Nanobody variants against a bacterial DUF3224 protein

The target is a bacterial DUF3224 domain-containing protein. Its binding site lies mostly on beta strands, with a few loop residues, and the binder is a 121-residue nanobody. Every structure and binding effect here is computed, not measured.

Target: MQRIIGEFTVELTPQQDEKAMGRMLLSKAYSGDLSGNSFGQMLSVRTDEPGSAGYVAMETVTGSLAGKNGTFSLQHSGIMSRGEQQLTIVVVPDSATGELTGLYGNMQIQNVDGKHFYDFEYAFAK

Starting nanobody: EVQLVESGGGVVQPGGSLRLSCAASGFTFSSNDMYWYRQAAGIERELIASIINDGSKAYVKSVKGRFTISRDNSENTMYLQMNSLRAEDTGLYYCATPKYDGSPTGGELHWGQGTLVTVSS

Predicted complex (target, then binder):
Amino acid sequence: MQRIIGEFTVELTPQQDEKAMGRMLLSKAYSGDLSGNSFGQMLSVRTDEPGSAGYVAMETVTGSLAGKNGTFSLQHSGIMSRGEQQLTIVVVPDSATGELTGLYGNMQIQNVDGKHFYDFEYAFAK
Amino acid sequence: EVQLVESGGGVVQPGGSLRLSCAASGFTFSSNDMYWYRQAAGIERELIASIINDGSKAYVKSVKGRFTISRDNSENTMYLQMNSLRAEDTGLYYCATPKYDGSPTGGELHWGQGTLVTVSS
């Protein structure tokens, strides 16, 4: 597996859907050895218990990874239970196109002072 | 309670070297990913290096080849060896480890207090 770190910007645009669930449009710009733009959607549920919530998201990235061009999709699954969180962000199997065909991996993300950072671990299957 | 304490900062001339340390306690160090961030005056903190629990390393382009991140799980300590220092490397250097994985905008981190690195002639 290879690993890269870099920055992204993100915009979440709330949608006025049915009132039991939050939905947002997701737009990102990745910089660094992963560079490009992504578009996707997020669904979330907040609860009355502080620190308890859940979200899922899908996004498709168009751009370049370590000099290879193509597209791929990422799936987010996040659970917060009274302040404890588990978040996975993984490449959707067989979603990659172009020079990125066979891409698989996982991503971690951080929000620091309003800036956003990724740590992406990846490889290519045959 | 998670505690991270940086040390090893100081004043150095351009081209010089420093080794930073981050002493960690209050969590299972060997299981956690570790990060170095830096903050120049008047700007936000930026991620510069990461090392995951298996020792795999990553760097941003501006420090790759000059800085080396490492960890010693028996001492609960992470290091940053900084060589070929430049004026633009001046700033506060923070170690960090994940606190929460958070939202699609990013998770929270536990932070140290920072150690100051000044590169001047």

Numbering is sequential along each chain, not by an antibody scheme. Each mutant is built on and ranked against the current lead, initially the starting nanobody.

Y35L, in CDR1, is predicted to be damaging. The tyrosine hydrogen bonds to target Q108 and Q110, which the shorter, nonpolar leucine cannot do. The mutant has no reliable modelled pose, so the loss of those bonds is an inferred cause.

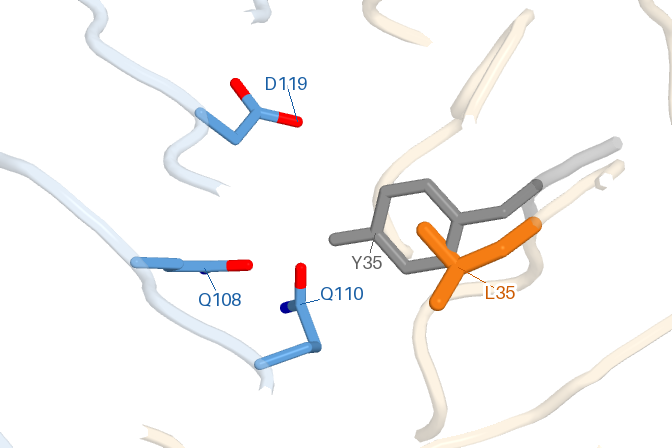
Y35L beside target Q108, Q110 and D119, with the old side chain gray, the new one orange and target residues blue. Only one of the repeated predictions is pictured each time, with dashes for its possible hydrogen bonds; a bond that most other predictions lack is treated as absent in the text.

With Y35D and the CDR3 substitution G102Y together, computed binding goes down sharply. Aspartate is probably too short to replace the tyrosine's hydrogen bonds, and a ring at 102 may disturb the backbone hydrogen bond from glycine to target Q85. The complex is uncertain, and the two effects cannot be separated.

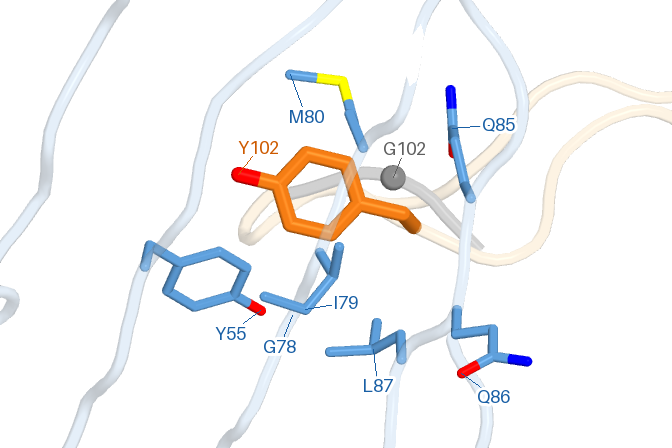
G102Y among target Y55, M80, Q85 and L87.

L109F, in CDR3, sends computed binding down. The leucine rests against target Q110. A larger, flat ring may fit there less well, though the model cannot place this mutant with confidence.

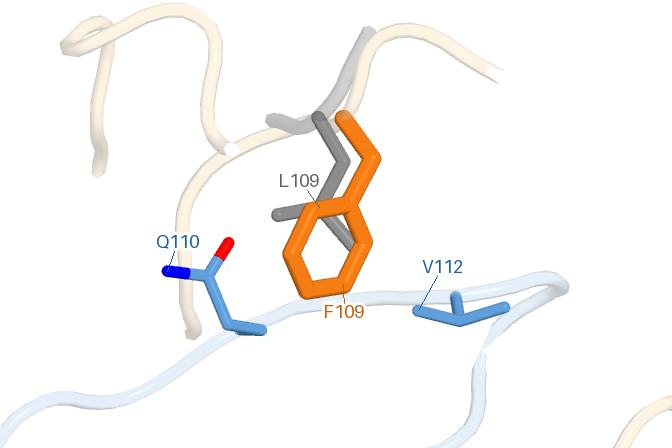
L109F next to target Q110 and V112.

The CDR3 substitution G106R is predicted to be damaging. The glycine only grazes target I109, Q110 and N111. No dependable structure emerges with arginine, but a long, charged side chain could crowd this strand or restrict the loop's shape.

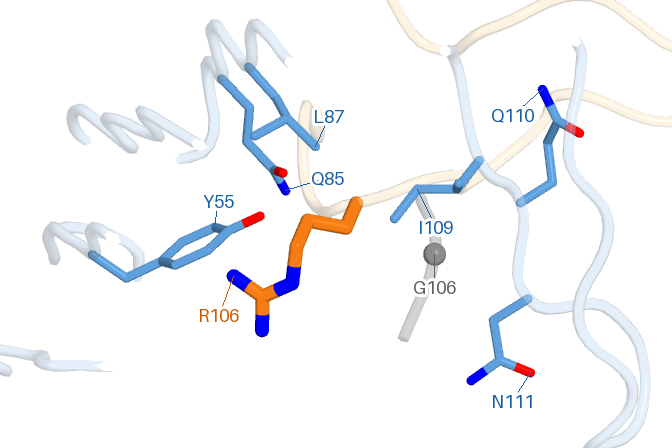
G106R overlaid on the current lead's pose, with target Y55, Q85, I109 and N111.

Computed binding goes down with S50T, in CDR2. The serine hydrogen bonds to both R3 and D119 of the target. Threonine keeps a hydroxyl, so its extra methyl may be upsetting a tight geometry; the mutant's pose is too uncertain to confirm this.

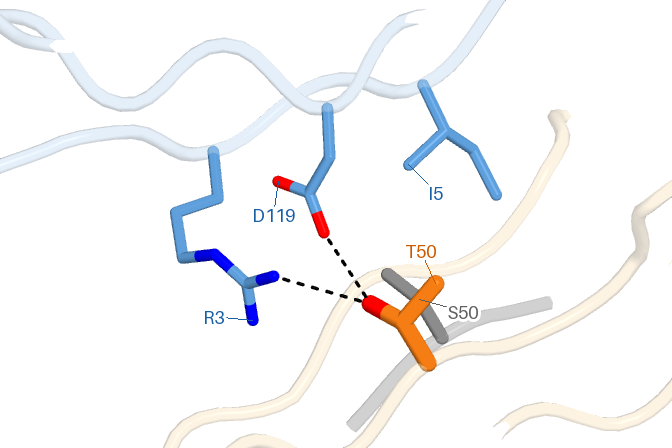
S50T near target R3, I5 and D119.

S50Y, at the same position, is predicted to be severely damaging. Again there is no trustworthy pose. Tyrosine carries its hydroxyl far beyond serine's, and together with threonine it suggests that the space by target R3 and D119 suits only a very small polar group.

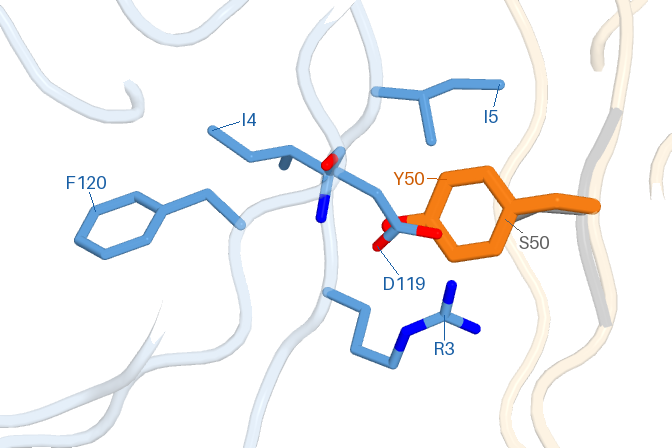
S50Y overlaid on the current lead's pose, with target R3, I5 and D119.

For the CDR3 pair G102K and L109A, computed binding goes down. Lysine may strain the backbone that bonds to target Q85, while alanine removes most of the surface that leucine lays against target Q110. Either could be responsible, and the binding mode is unresolved.

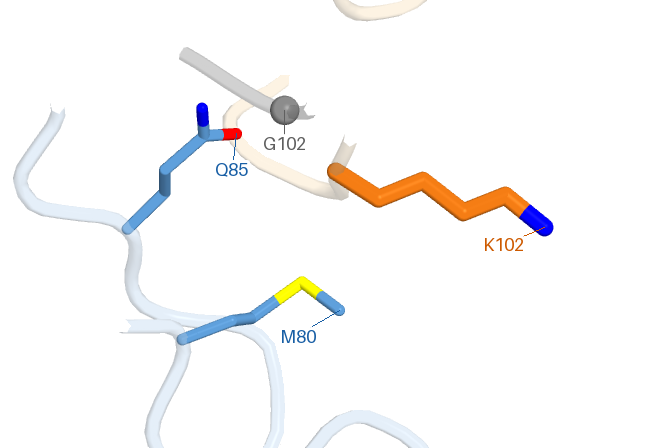
G102K beside target M80 and Q85.

S56Y with K57E, both in CDR2, is predicted to be damaging. In the current lead, the S56 backbone hydrogen bonds to target R3, and K57 just brushes that arginine. A glutamate might be expected to suit R3, but without a reliable model of the mutant, the contacts leave the result unexplained.

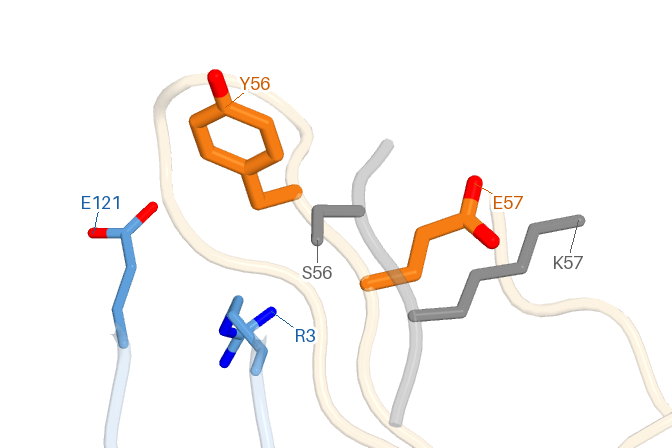
S56Y and K57E with target R3 and E121.

Y100N with D101S, both in CDR3, is predicted to be advantageous. The tyrosine lies across target G83, E84 and Q85, whereas asparagine contacts only Q85. Serine keeps the aspartate's packing against target L87 and adds a hydrogen bond to its backbone, and binder T105 gains one to target N111. Smaller, neutral side chains may let the loop settle better, though neither substitution is tested alone. This mutant becomes the current lead.

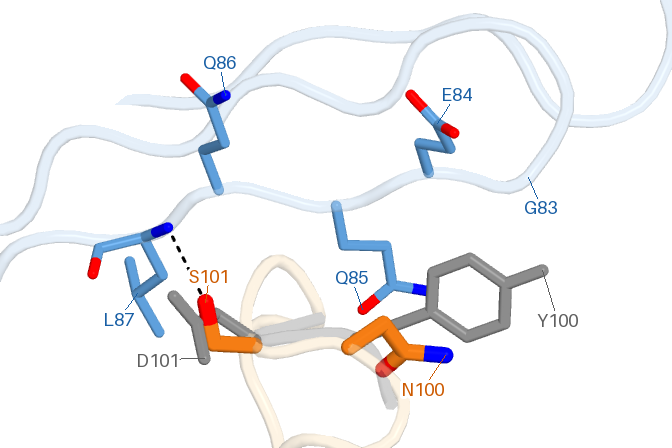
Y100N and D101S along target G83 to L87.

S56E, in CDR2, takes computed binding down. The backbone hydrogen bond to target R3 survives, and the glutamate adds packing against that arginine, but it also comes close to the negative charge of target E121. That repulsion may outweigh the new contact, even though a similar approach between binder D54 and E121 disappears.

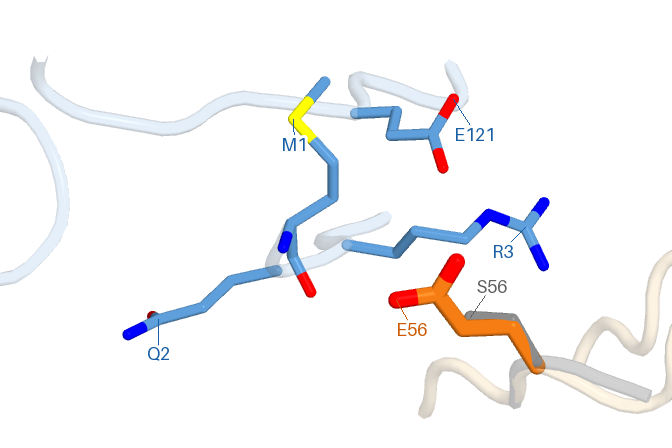
S56E near target M1, Q2, R3 and E121.

In CDR3, S103Y is predicted to be damaging. The serine's backbone hydrogen bonds to target Q85. With tyrosine that bond is gone, and the residue only skims target Y55, Q85, L87 and I109, apparently trading a defined polar contact for loose ones.

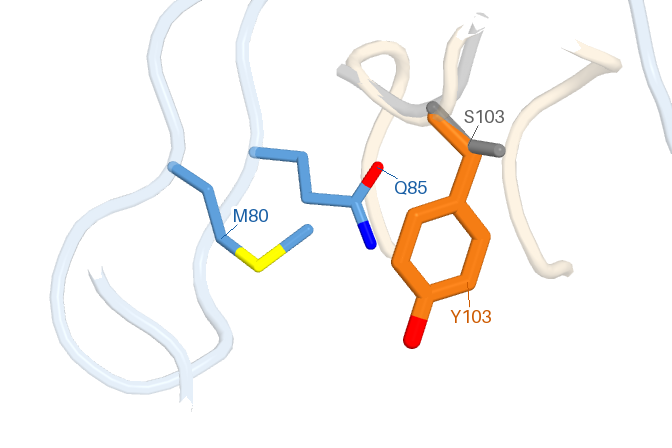
S103Y beside target M80 and Q85.

Combining Y59R in CDR2 with G102Y drives computed binding far down. Y59 has only a glancing contact with target I5, while the G102 backbone bonds to target Q85. The mutant cannot be placed reliably. A second large drop involving G102Y casts suspicion on the ring, without isolating it.

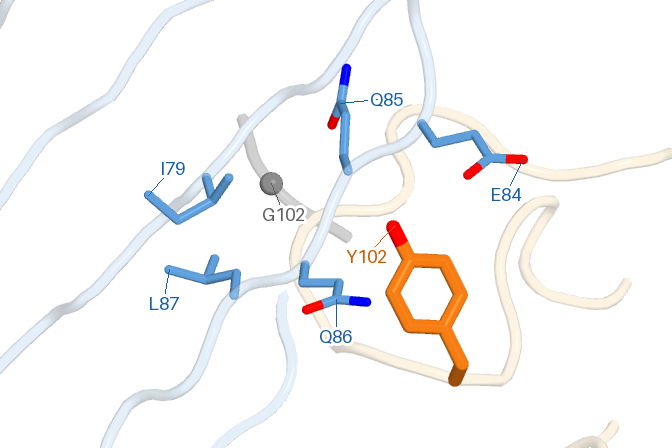
G102Y overlaid on the current lead's pose, with target I79, E84, Q85 and L87.

With G107Q, in CDR3, computed binding goes up sharply. Both residues make backbone-to-backbone hydrogen bonds with target I109 and N111, so the visible changes lie elsewhere. Binder Y37 gains a hydrogen bond to target Q110, and N100 exchanges its packing against target Q85 for a backbone-to-backbone bond with it and contact with target E84. Binder S101 loses its bond to target L87. Glutamine, being less flexible in the backbone than glycine, may steady the strand pairing, although the contacts only partly explain so large a gain. G107Q joins the current lead.

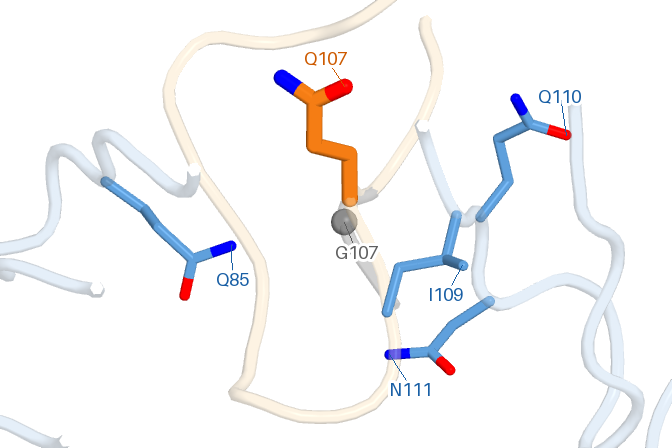
G107Q with target Q85, I109, Q110 and N111.

The pair Y59H and G102F is predicted to be strongly damaging. Histidine, like tyrosine, scarcely reaches target I5. The glycine now only brushes target M80 and Q85, whereas phenylalanine presses against target Y55, G78, M80 and Q85 and bonds to Q85 through its backbone. Yet binder Y37 loses its bond to target Q110, and binder A58 its contact with target I4. The ring may gain local packing by shifting the wider interface, though Y59H could contribute.

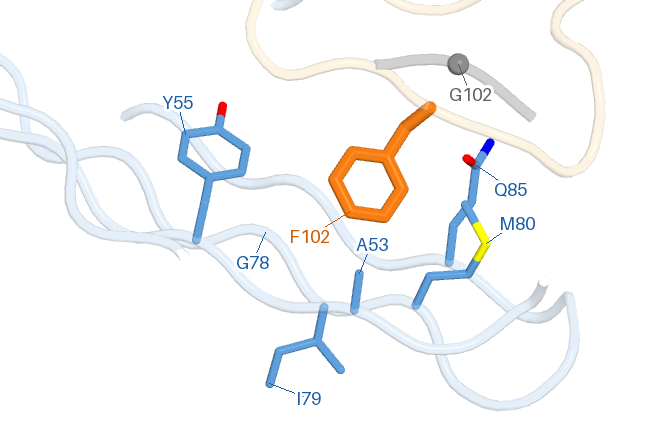
G102F among target Y55, G78, M80 and Q85.

I52L, in CDR2, is predicted to be tolerated, with binding about level. Both isomers lie against target R3, suggesting that either shape serves. Binder S56 gains a hydrogen bond to R3, while A58 loses contact with target I4. The current lead keeps isoleucine.

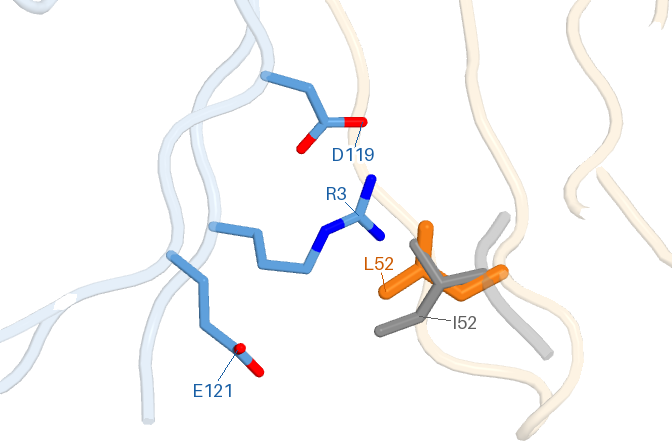
I52L near target R3, D119 and E121.

Computed binding is essentially unchanged by S101T, in CDR3. Both residues make only marginal contact with target G83 and Q85, which probably leaves room for the methyl. Binder N100 picks up a hydrogen bond to target E84 without evident benefit, and serine stays.

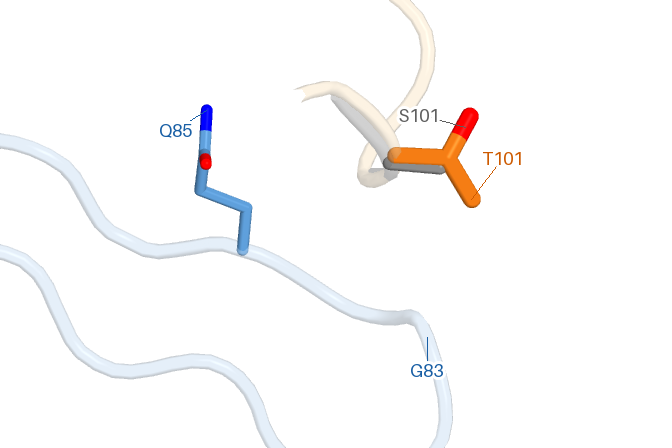
S101T beside target G83 and Q85.

The CDR1 substitution D33R is predicted to be advantageous. The aspartate, bonded to target Q108 at the start, has no stable contact in the current lead. Arginine lies against Q108 and forms a salt bridge with target D119, which seems to outweigh its closeness to the positive target R3. Framework K64 also gains a salt bridge with the target's own D33. The substitution is carried forward.

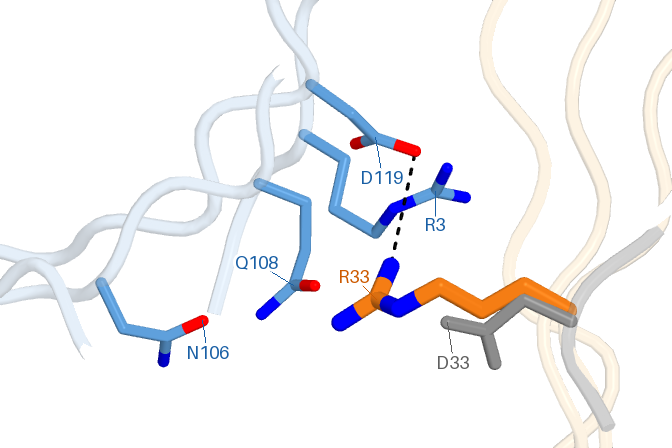
D33R with target R3, N106, Q108 and D119.

When A58D in CDR2 is paired with S103Q in CDR3, computed binding goes down steeply. Aspartate keeps alanine's contacts with target R3, I4 and I5 and bonds to the I5 backbone, but it puts a charge beside nonpolar residues and near the like-charged target D33. Glutamine keeps the backbone bond to target Q85 but loses serine's hydrogen bond to target N111. Either cost could dominate, and new contacts from binder R33, Y35 and S50 do not compensate.

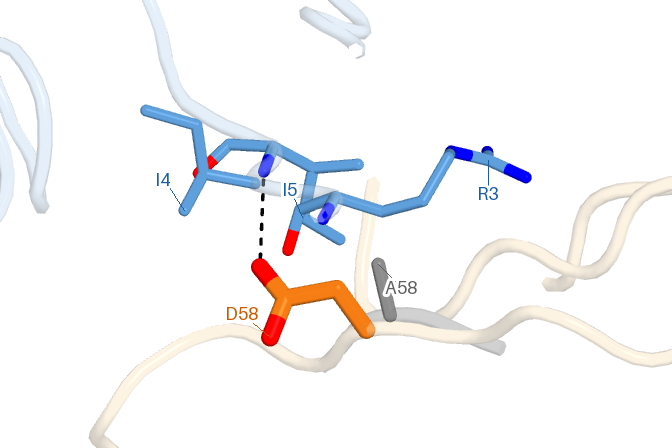
A58D against target R3, I4 and I5.

The top-ranked design carries D33R, Y100N, D101S and G107Q. Its computed binding is far above that of the start, and its interface is modelled with confidence.

Final nanobody: EVQLVESGGGVVQPGGSLRLSCAASGFTFSSNRMYWYRQAAGIERELIASIINDGSKAYVKSVKGRFTISRDNSENTMYLQMNSLRAEDTGLYYCATPKNSGSPTGQELHWGQGTLVTVSS

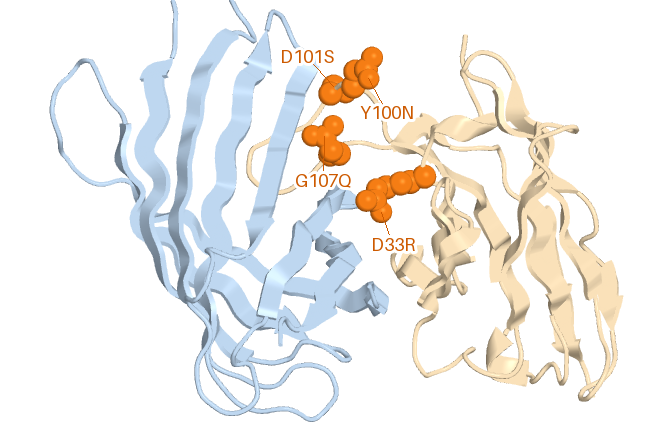
The final complex, with the target pale blue, the binder pale orange and side chains that differ from the start as orange spheres.

The predictions favor a binder whose CDR3 bonds backbone to backbone with the target: glutamine at 107 pairs with target I109 and N111, and asparagine at 100 with target Q85. Between them, they favor serine or threonine at 101, glycine at 102, and serine at 103 to reach target N111. In CDR1 and CDR2, the preferences are arginine at 33 for target D119, tyrosine at 35 for target Q110, serine at 50 for target R3 and D119, and an aliphatic residue at 52. Binder L109 packs against target Q110, while framework Y37, L47, V60 and W111, untested here, cover target I5, V112 and F117.

The predictions argue against extra bulk at binder positions 50, 103, 106 and 109, and against an acid at 56. Larger residues at 102 and an acid at 58 also look unfavorable, though that evidence comes only from double mutants.